Interviewer: The target is chalcone synthase from Rhynchospora pubera: MYLKPSVPIHIKNNIRKSLSKAFTPLGITDWNSLFWIVHPGGKKILDELLNELKLDKEKLLATRRVLAEYGNIGSGSVIFVMDEMRKRSKGKATTGEGAQFGVLLGFGPGLTIETTVLRAIAIPN

The starting design is a 64-residue minibinder: MKKFTEEEIKKIVFEILDKYGFIRDEKPADKESLGEQIFKKTKDEFLDDPEVQKALEKFAKKNQ

The two are predicted to dock like this:
Amino acid sequence: MYLKPSVPIHIKNNIRKSLSKAFTPLGITDWNSLFWIVHPGGKKILDELLNELKLDKEKLLATRRVLAEYGNIGSGSVIFVMDEMRKRSKGKATTGEGAQFGVLLGFGPGLTIETTVLRAIAIPN
Amino acid sequence: MKKFTEEEIKKIVFEILDKYGFIRDEKPADKESLGEQIFKKTKDEFLDDPEVQKALEKFAKKNQ
């Protein structure tokens, strides 16, 4: 089951509102201060997300690794991205690749964008 | 080839979340856990799509 072609347009039109709603209460406006766990829905969707939010390429490397290894296999594949980020966080200050807060972006059936705030755990020296 | 049951899929989801060390949603008292939310959104894909089943088996084997 794959995302429909209209998902990149829906992301472009809605993602900033969804992020602002989730992160304004925390006082967070710099999207590059977050770690990013994103449904690996396809190269085009991830490129649109990077471009729309001006994300550093490194923010989506865990997601892109999962996309490369498993392909676009549905919204449940975010658990694979979480596991990849755990591996990439070895030697970092937090379990979120060094960031304190992050975002889980899920794309459910019916073109829904679901934004969940996550907090990483500090990794001791 | 193993075919994962609903219970086995739920266990995998929660085990990743427990091992991963992300802190869950800040509203635990009246709300579903992150694992419950993910499971509810995705279980039909996990149960019904043979490509997702193959990926889940591959993932589970690599993370033993």

What does the site look like?

Designer: The target offers a hydrophobic helix face at I79, F80 and M82, with charged E69, D83 and R86 around it and a strand running from E114 to R119. The binder sets three helices against this surface, and the loop after its first helix lies by the strand. All structures and binding effects here are computed estimates, untested by experiment.

Interviewer: The starting design is our reference until a better one replaces it. What do I23->V and V52->A do?

Designer: Predicted binding is improved, and this becomes the reference. Where I23 rested against target R119, V23 makes a backbone hydrogen bond with it. A52 nearly lets go of target I73, while binder F46 gains contact with target I73 and F80. Either swap could be responsible.

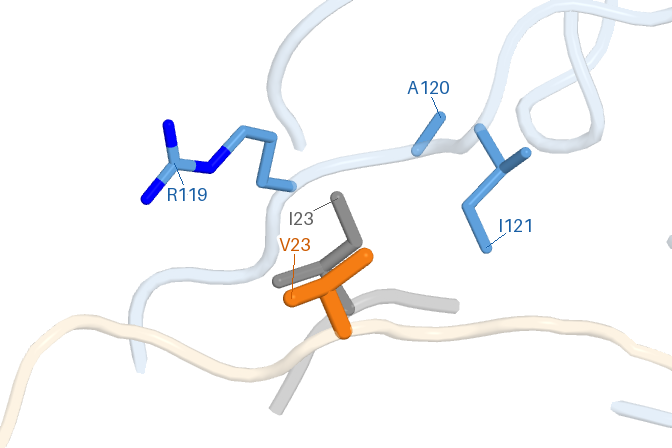
I23->V beside target R119, A120 and I121, with the old side chain gray, the new one orange and target residues blue. Throughout, dashed lines are the polar contacts of just the one model drawn; the description keeps to bonds found in a majority of the models.

Interviewer: What about L56->A with N63->D?

Designer: That design is expected to be a much weaker binder. Position 56 only grazes target F80 either way, and D63 loses faint contacts with target D83, R86 and K87. Such small differences don't explain the drop.

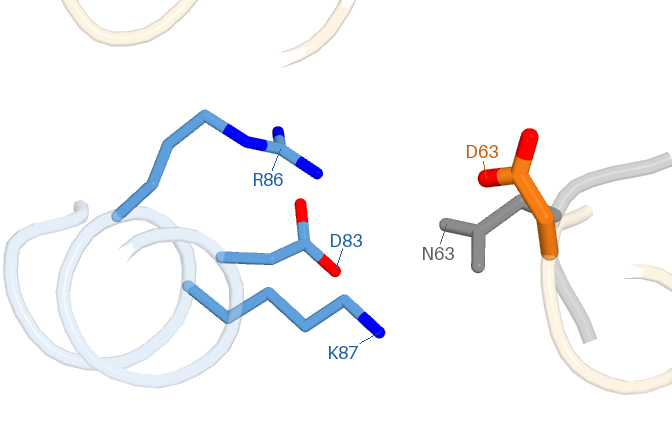
N63->D with target D83, R86 and K87.

Interviewer: And I16->Y, Y20->E, F46->T and L56->V?

Designer: It is far less likely to bind, by the model, which finds no reliable placement for it. In the reference, I16 meets target I79, Y20 covers target M82 and M85, and F46 lies against target F80. Disturbing so much hydrophobic packing together may be the cause.

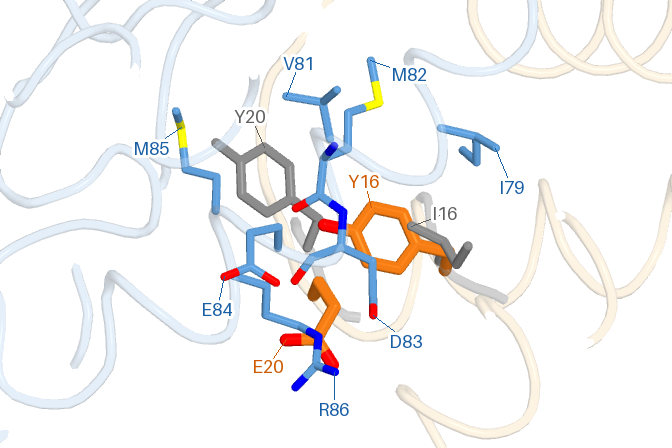
Y20->E and I16->Y, laid onto the earlier pose, near target I79, M82, D83 and R86.

Interviewer: How does R24->L fare alone?

Designer: Predicted binding is essentially unchanged, so the reference stays. Arginine brushes target V117, and leucine only skims target T116 through L118. Neither side chain seems to contribute much.

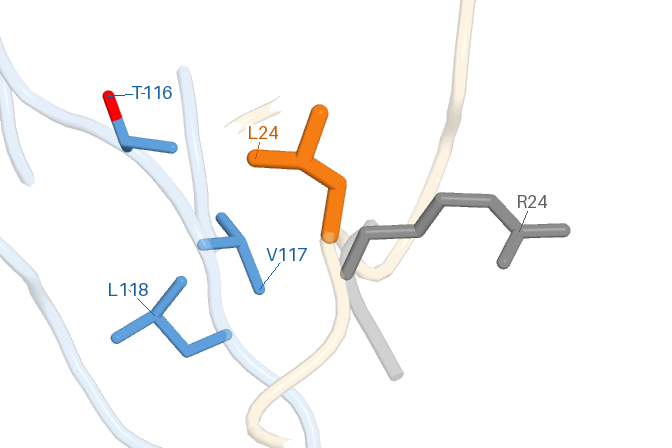
R24->L beside target T116, V117 and L118.

Interviewer: Take I16->V, F22->I, D25->A and K40->E.

Designer: This is expected to be a stronger binder, and all four swaps enter the reference. A25 keeps aspartate's backbone hydrogen bond to target V117 and adds packing against target F101 and L118, nonpolar neighbors that plausibly prefer a methyl group to a charge. I22 still meets target F35 and L118, trading target I37 and M82 for A120. V16 keeps the same partners, and position 40 stays off the target. No swap can be credited alone.

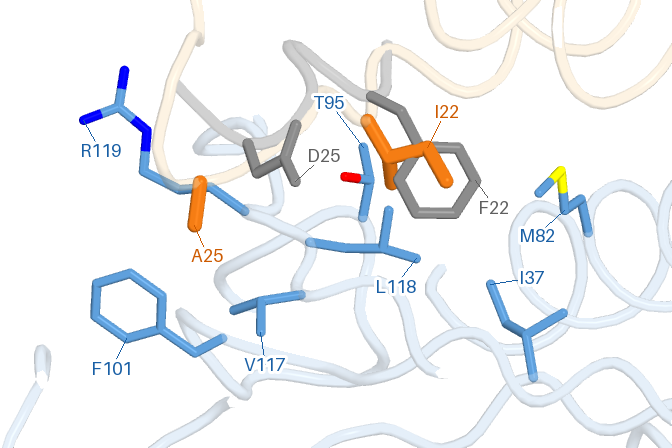
F22->I and D25->A among target I37, M82, F101, V117 and L118.

Interviewer: What happens with I22->P and A52->G?

Designer: Predicted binding is reduced. P22 gives up isoleucine's packing against target F35, L118 and A120, and the loop loses its backbone hydrogen bonds to target V117 and R119. Proline may bend the loop out of register with the strand. G52 also loses a light touch on target I73 and could loosen its own helix.

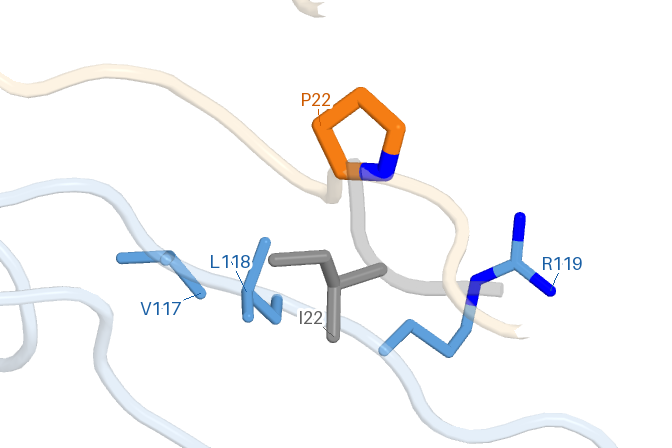
I22->P near target V117, L118 and R119, with the old binder laid onto the new pose.

Interviewer: And F59->S?

Designer: By the model, it is much less likely to bind. The phenylalanine ring lies against target Y70, F80 and D83, whereas serine offers just a hydrogen bond to that aspartate. Since this swap stands alone, it is good evidence that a small polar group cannot replace the ring's packing.

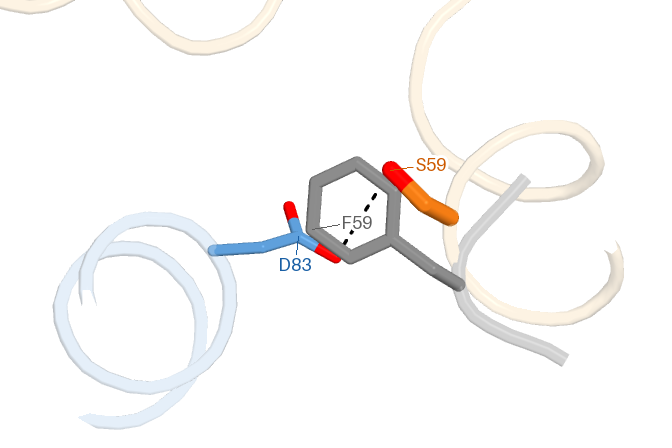
F59->S and target D83, with the old binder laid onto the new pose.

Interviewer: What comes of A25->P, L34->V, K41->D and E51->R?

Designer: Predicted binding falls sharply. Binder P25, with no amide hydrogen to donate, loses the bond to target V117 and instead touches the target's own P25. D41 replaces a salt bridge to target E114 with neighboring negative charges, and V34 moves from target L118 to T116. R51 gains a hydrogen bond to the backbone of target N72, apparently too little to compensate.

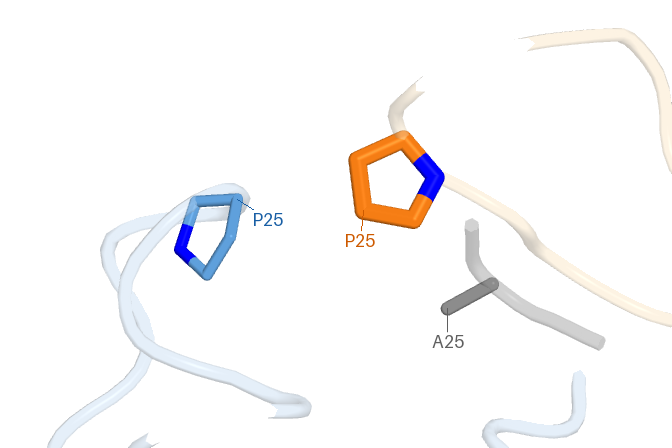
Binder A25->P beside target P25, with the old binder laid onto the new pose.

Interviewer: How about Y20->K and E45->Q?

Designer: The pair is expected to give a weaker binder. K20 forms a salt bridge with target D83, but sits near positive target R86 and loses tyrosine's contacts with target I37 and M85. Q45 hydrogen-bonds to the backbone of target I73 and G76, giving up glutamate's bonds to target S75. The cost could lie at either position.

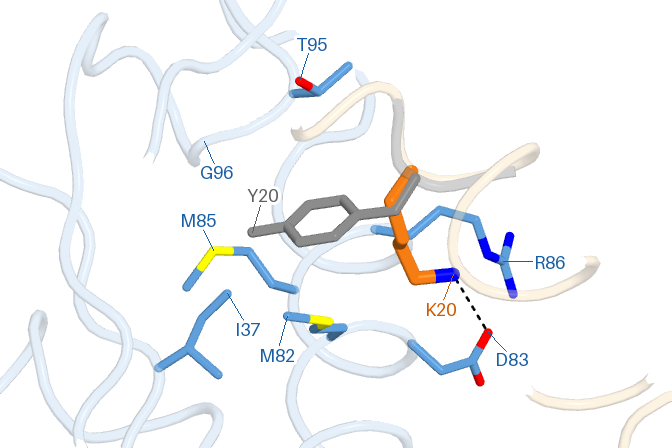
Y20->K among target I37, M82, D83, M85 and R86.

Interviewer: Consider I22->F, T42->I, E45->S and K62->S.

Designer: Binding is less likely, by the model. F22 and I42 both reach more of the target than the residues they replace. However, S45 retains only the hydrogen bond to target G76, and S62 loses the salt bridge to target E69. The added bulk may fit poorly, or fail to repay those polar losses.

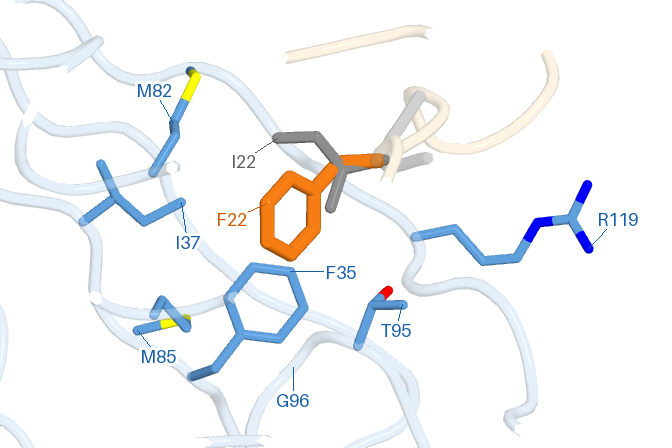
I22->F with target F35, I37, M82, M85 and T95.

Interviewer: What about L34->Y, E45->P, A55->G and N63->V?

Designer: Predicted binding is greatly reduced, and no dependable bound arrangement emerges. The reference has L34 against target L118, E45 bonded to target S75 and G76, and A55 against target I73 and F80. Proline and glycine both tend to destabilize helices, so the binder's fold may suffer along with those contacts.

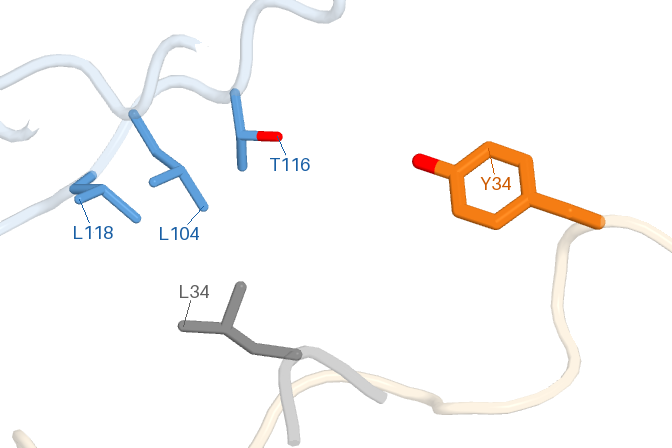
L34->Y, laid onto the earlier pose, near target L104, T116 and L118.

Interviewer: And V16->M with L34->D?

Designer: A far weaker binder is expected. M16 keeps valine's contacts with target I79 and D83, but D34 loses leucine's hold on target L118, and binder Q37 no longer bonds to target T116. A charge at that hydrophobic spot is the likelier cause, though the swaps aren't separated.

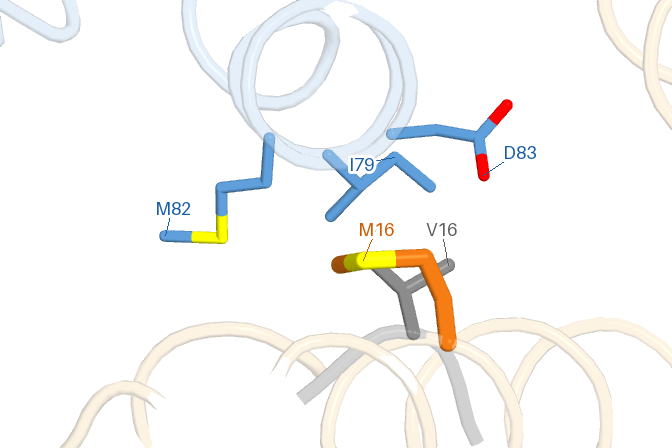
V16->M beside target I79, M82 and D83.

Interviewer: What does V13->I do?

Designer: It leaves predicted binding about the same, so the reference keeps V13. Both side chains rest against target I79, and the extra carbon brings no evident benefit.

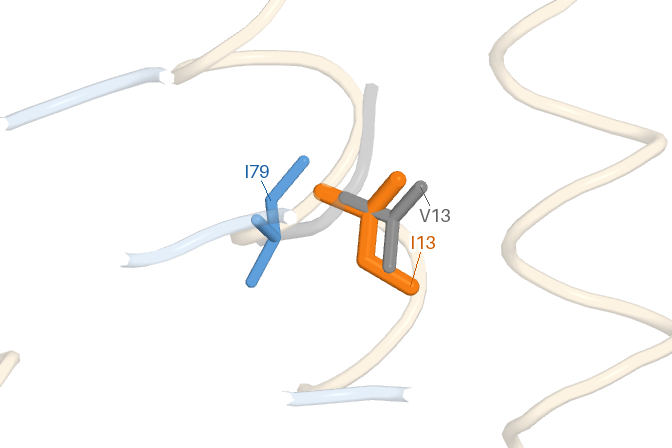
V13->I against target I79.

Interviewer: And R24->L on the current reference?

Designer: Once again the design is about as likely to bind, by the model, and R24 stays. Either residue makes only glancing contact with target T116 through R119.

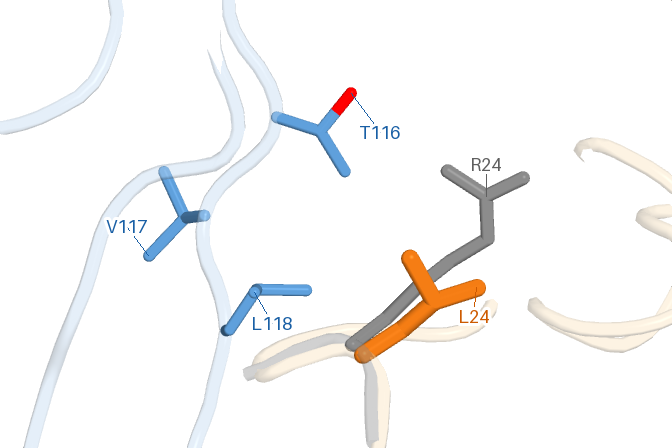
R24->L alongside target T116, V117 and L118.

Interviewer: How do V23->Y, K41->L, T42->Y and F46->N fare?

Designer: Predicted binding drops steeply. N46 loses phenylalanine's packing against target G76 and F80, and L41 cannot form the salt bridge to target E114. Y42 spreads onto target I79 and F80, while Y23 keeps the backbone bond to target R119 and reaches target I121. The new rings seemingly don't make up for what is lost.

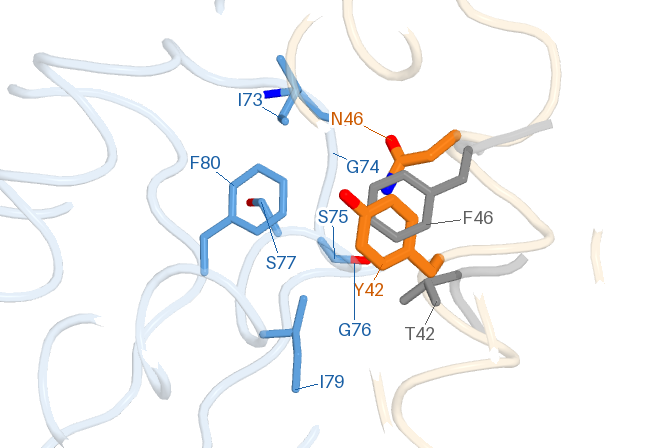
T42->Y and F46->N near target I73, G76, S77, I79 and F80.

Interviewer: What about I12->V and K19->L?

Designer: This design is expected to bind more weakly. V12 just reaches target I79, and L19 packs against target R86 and T95, where lysine made little contact. But the binder shifts, taking Y20 off target M85 and R86, and I22 off target F35. The local gain may come at the expense of the overall fit.

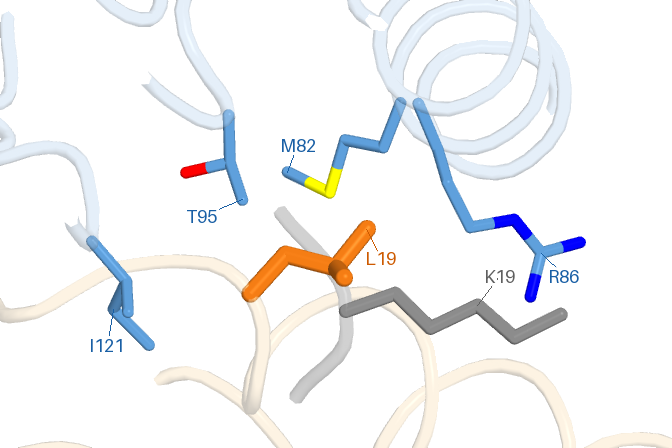
K19->L with target M82, R86, T95 and I121, the old binder laid onto the new pose.

Interviewer: And K58->Q?

Designer: Predicted binding is practically unchanged, and the reference keeps K58. Glutamine stays against target Y70 but loses lysine's salt bridge and hydrogen bond to target E69. Those look dispensable, perhaps because binder K62 pairs with the same glutamate.

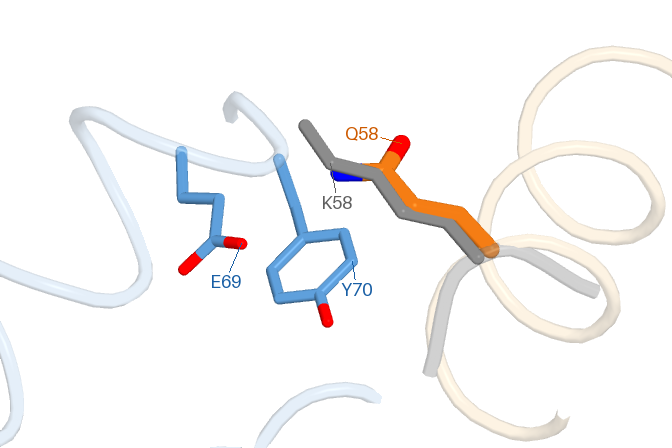
K58->Q beside target E69 and Y70.

Interviewer: What happens with Y20->T?

Designer: The design is more likely to bind, by the model, and becomes the reference. T20 keeps the packing against target M82 and R86 and the backbone hydrogen bond to target T95, while giving up target I37 and M85. Binder V16 now reaches target M82 as well. The smaller residue may let the helix settle better, though the contacts alone don't establish why.

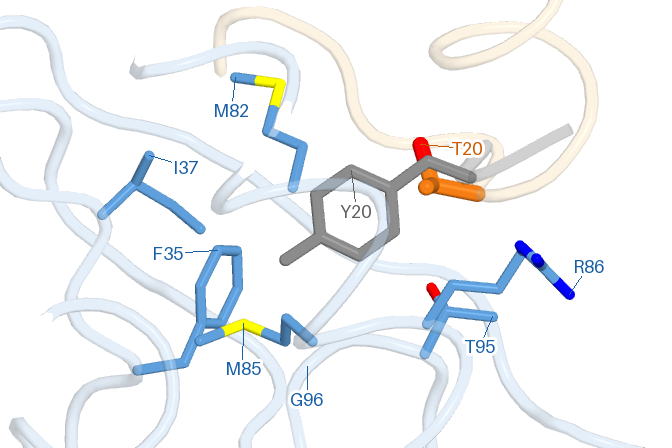
Y20->T among target I37, M82, M85, R86 and T95.

Interviewer: And L17->F, E26->A, E45->R and F59->I?

Designer: Predicted binding is much reduced. R45 exchanges glutamate's hydrogen bonds with target S75 and G76 for a bond to the backbone of target I73, and I59 loses the ring's contact with target Y70. These seem the likeliest causes, since position 17 still meets target M82 and position 26 remains off the target.

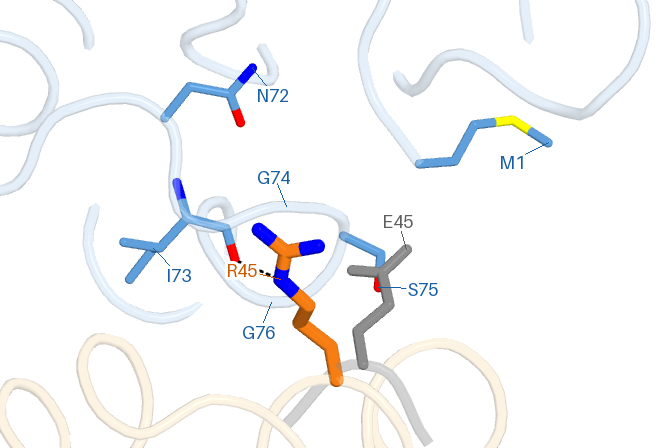
E45->R near target I73, G74, S75 and G76.

Interviewer: Which design comes out best overall?

Designer: The one carrying I16->V, Y20->T, F22->I, I23->V, D25->A, K40->E and V52->A. It has a confidently modeled interface and is expected to be a far stronger binder than the start.

Its sequence is: MKKFTEEEIKKIVFEVLDKTGIVRAEKPADKESLGEQIFEKTKDEFLDDPEAQKALEKFAKKNQ

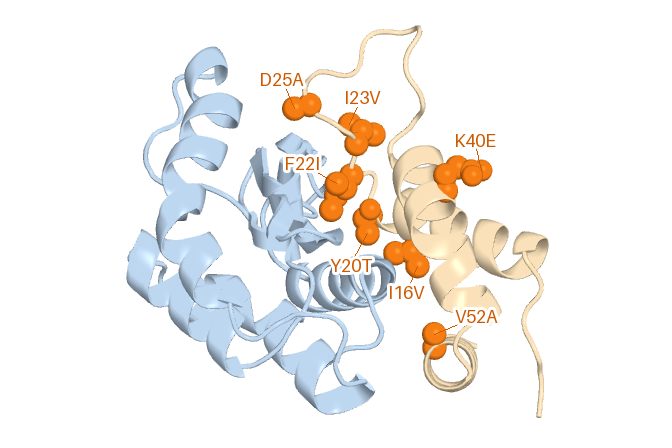
The whole final complex, with the target pale blue, the binder pale orange and side chains that differ from the start as orange spheres.

Interviewer: So what does this target want from a binder?

Designer: The predictions favor aromatic packing around target F80, supplied by binder F59 and probably F46. Against target I79 and M82 they favor moderate side chains: aliphatic V13, V16 and L17, and threonine over tyrosine at 20. Along the strand, they favor a loop whose backbone bonds to target V117 and R119, with nonpolar I22, A25 and L34 around target L118.

Among polar contacts, they favor keeping K41 opposite target E114, and E45 at target S75 and G76, where a carboxylate suits the exposed amide groups at the start of a helix. Every design replacing either fares worse, though always with other swaps present. Binder positions 13, 24 and 58 tolerate the alternatives tried.

The predictions argue against proline in the binding loop, negative charge at binder positions 34 or 41, and small polar residues at 46 or 59. Nor do they reward bulk simply for touching more of the target: they favor side chains that fit while preserving the hydrogen bonds to its backbone.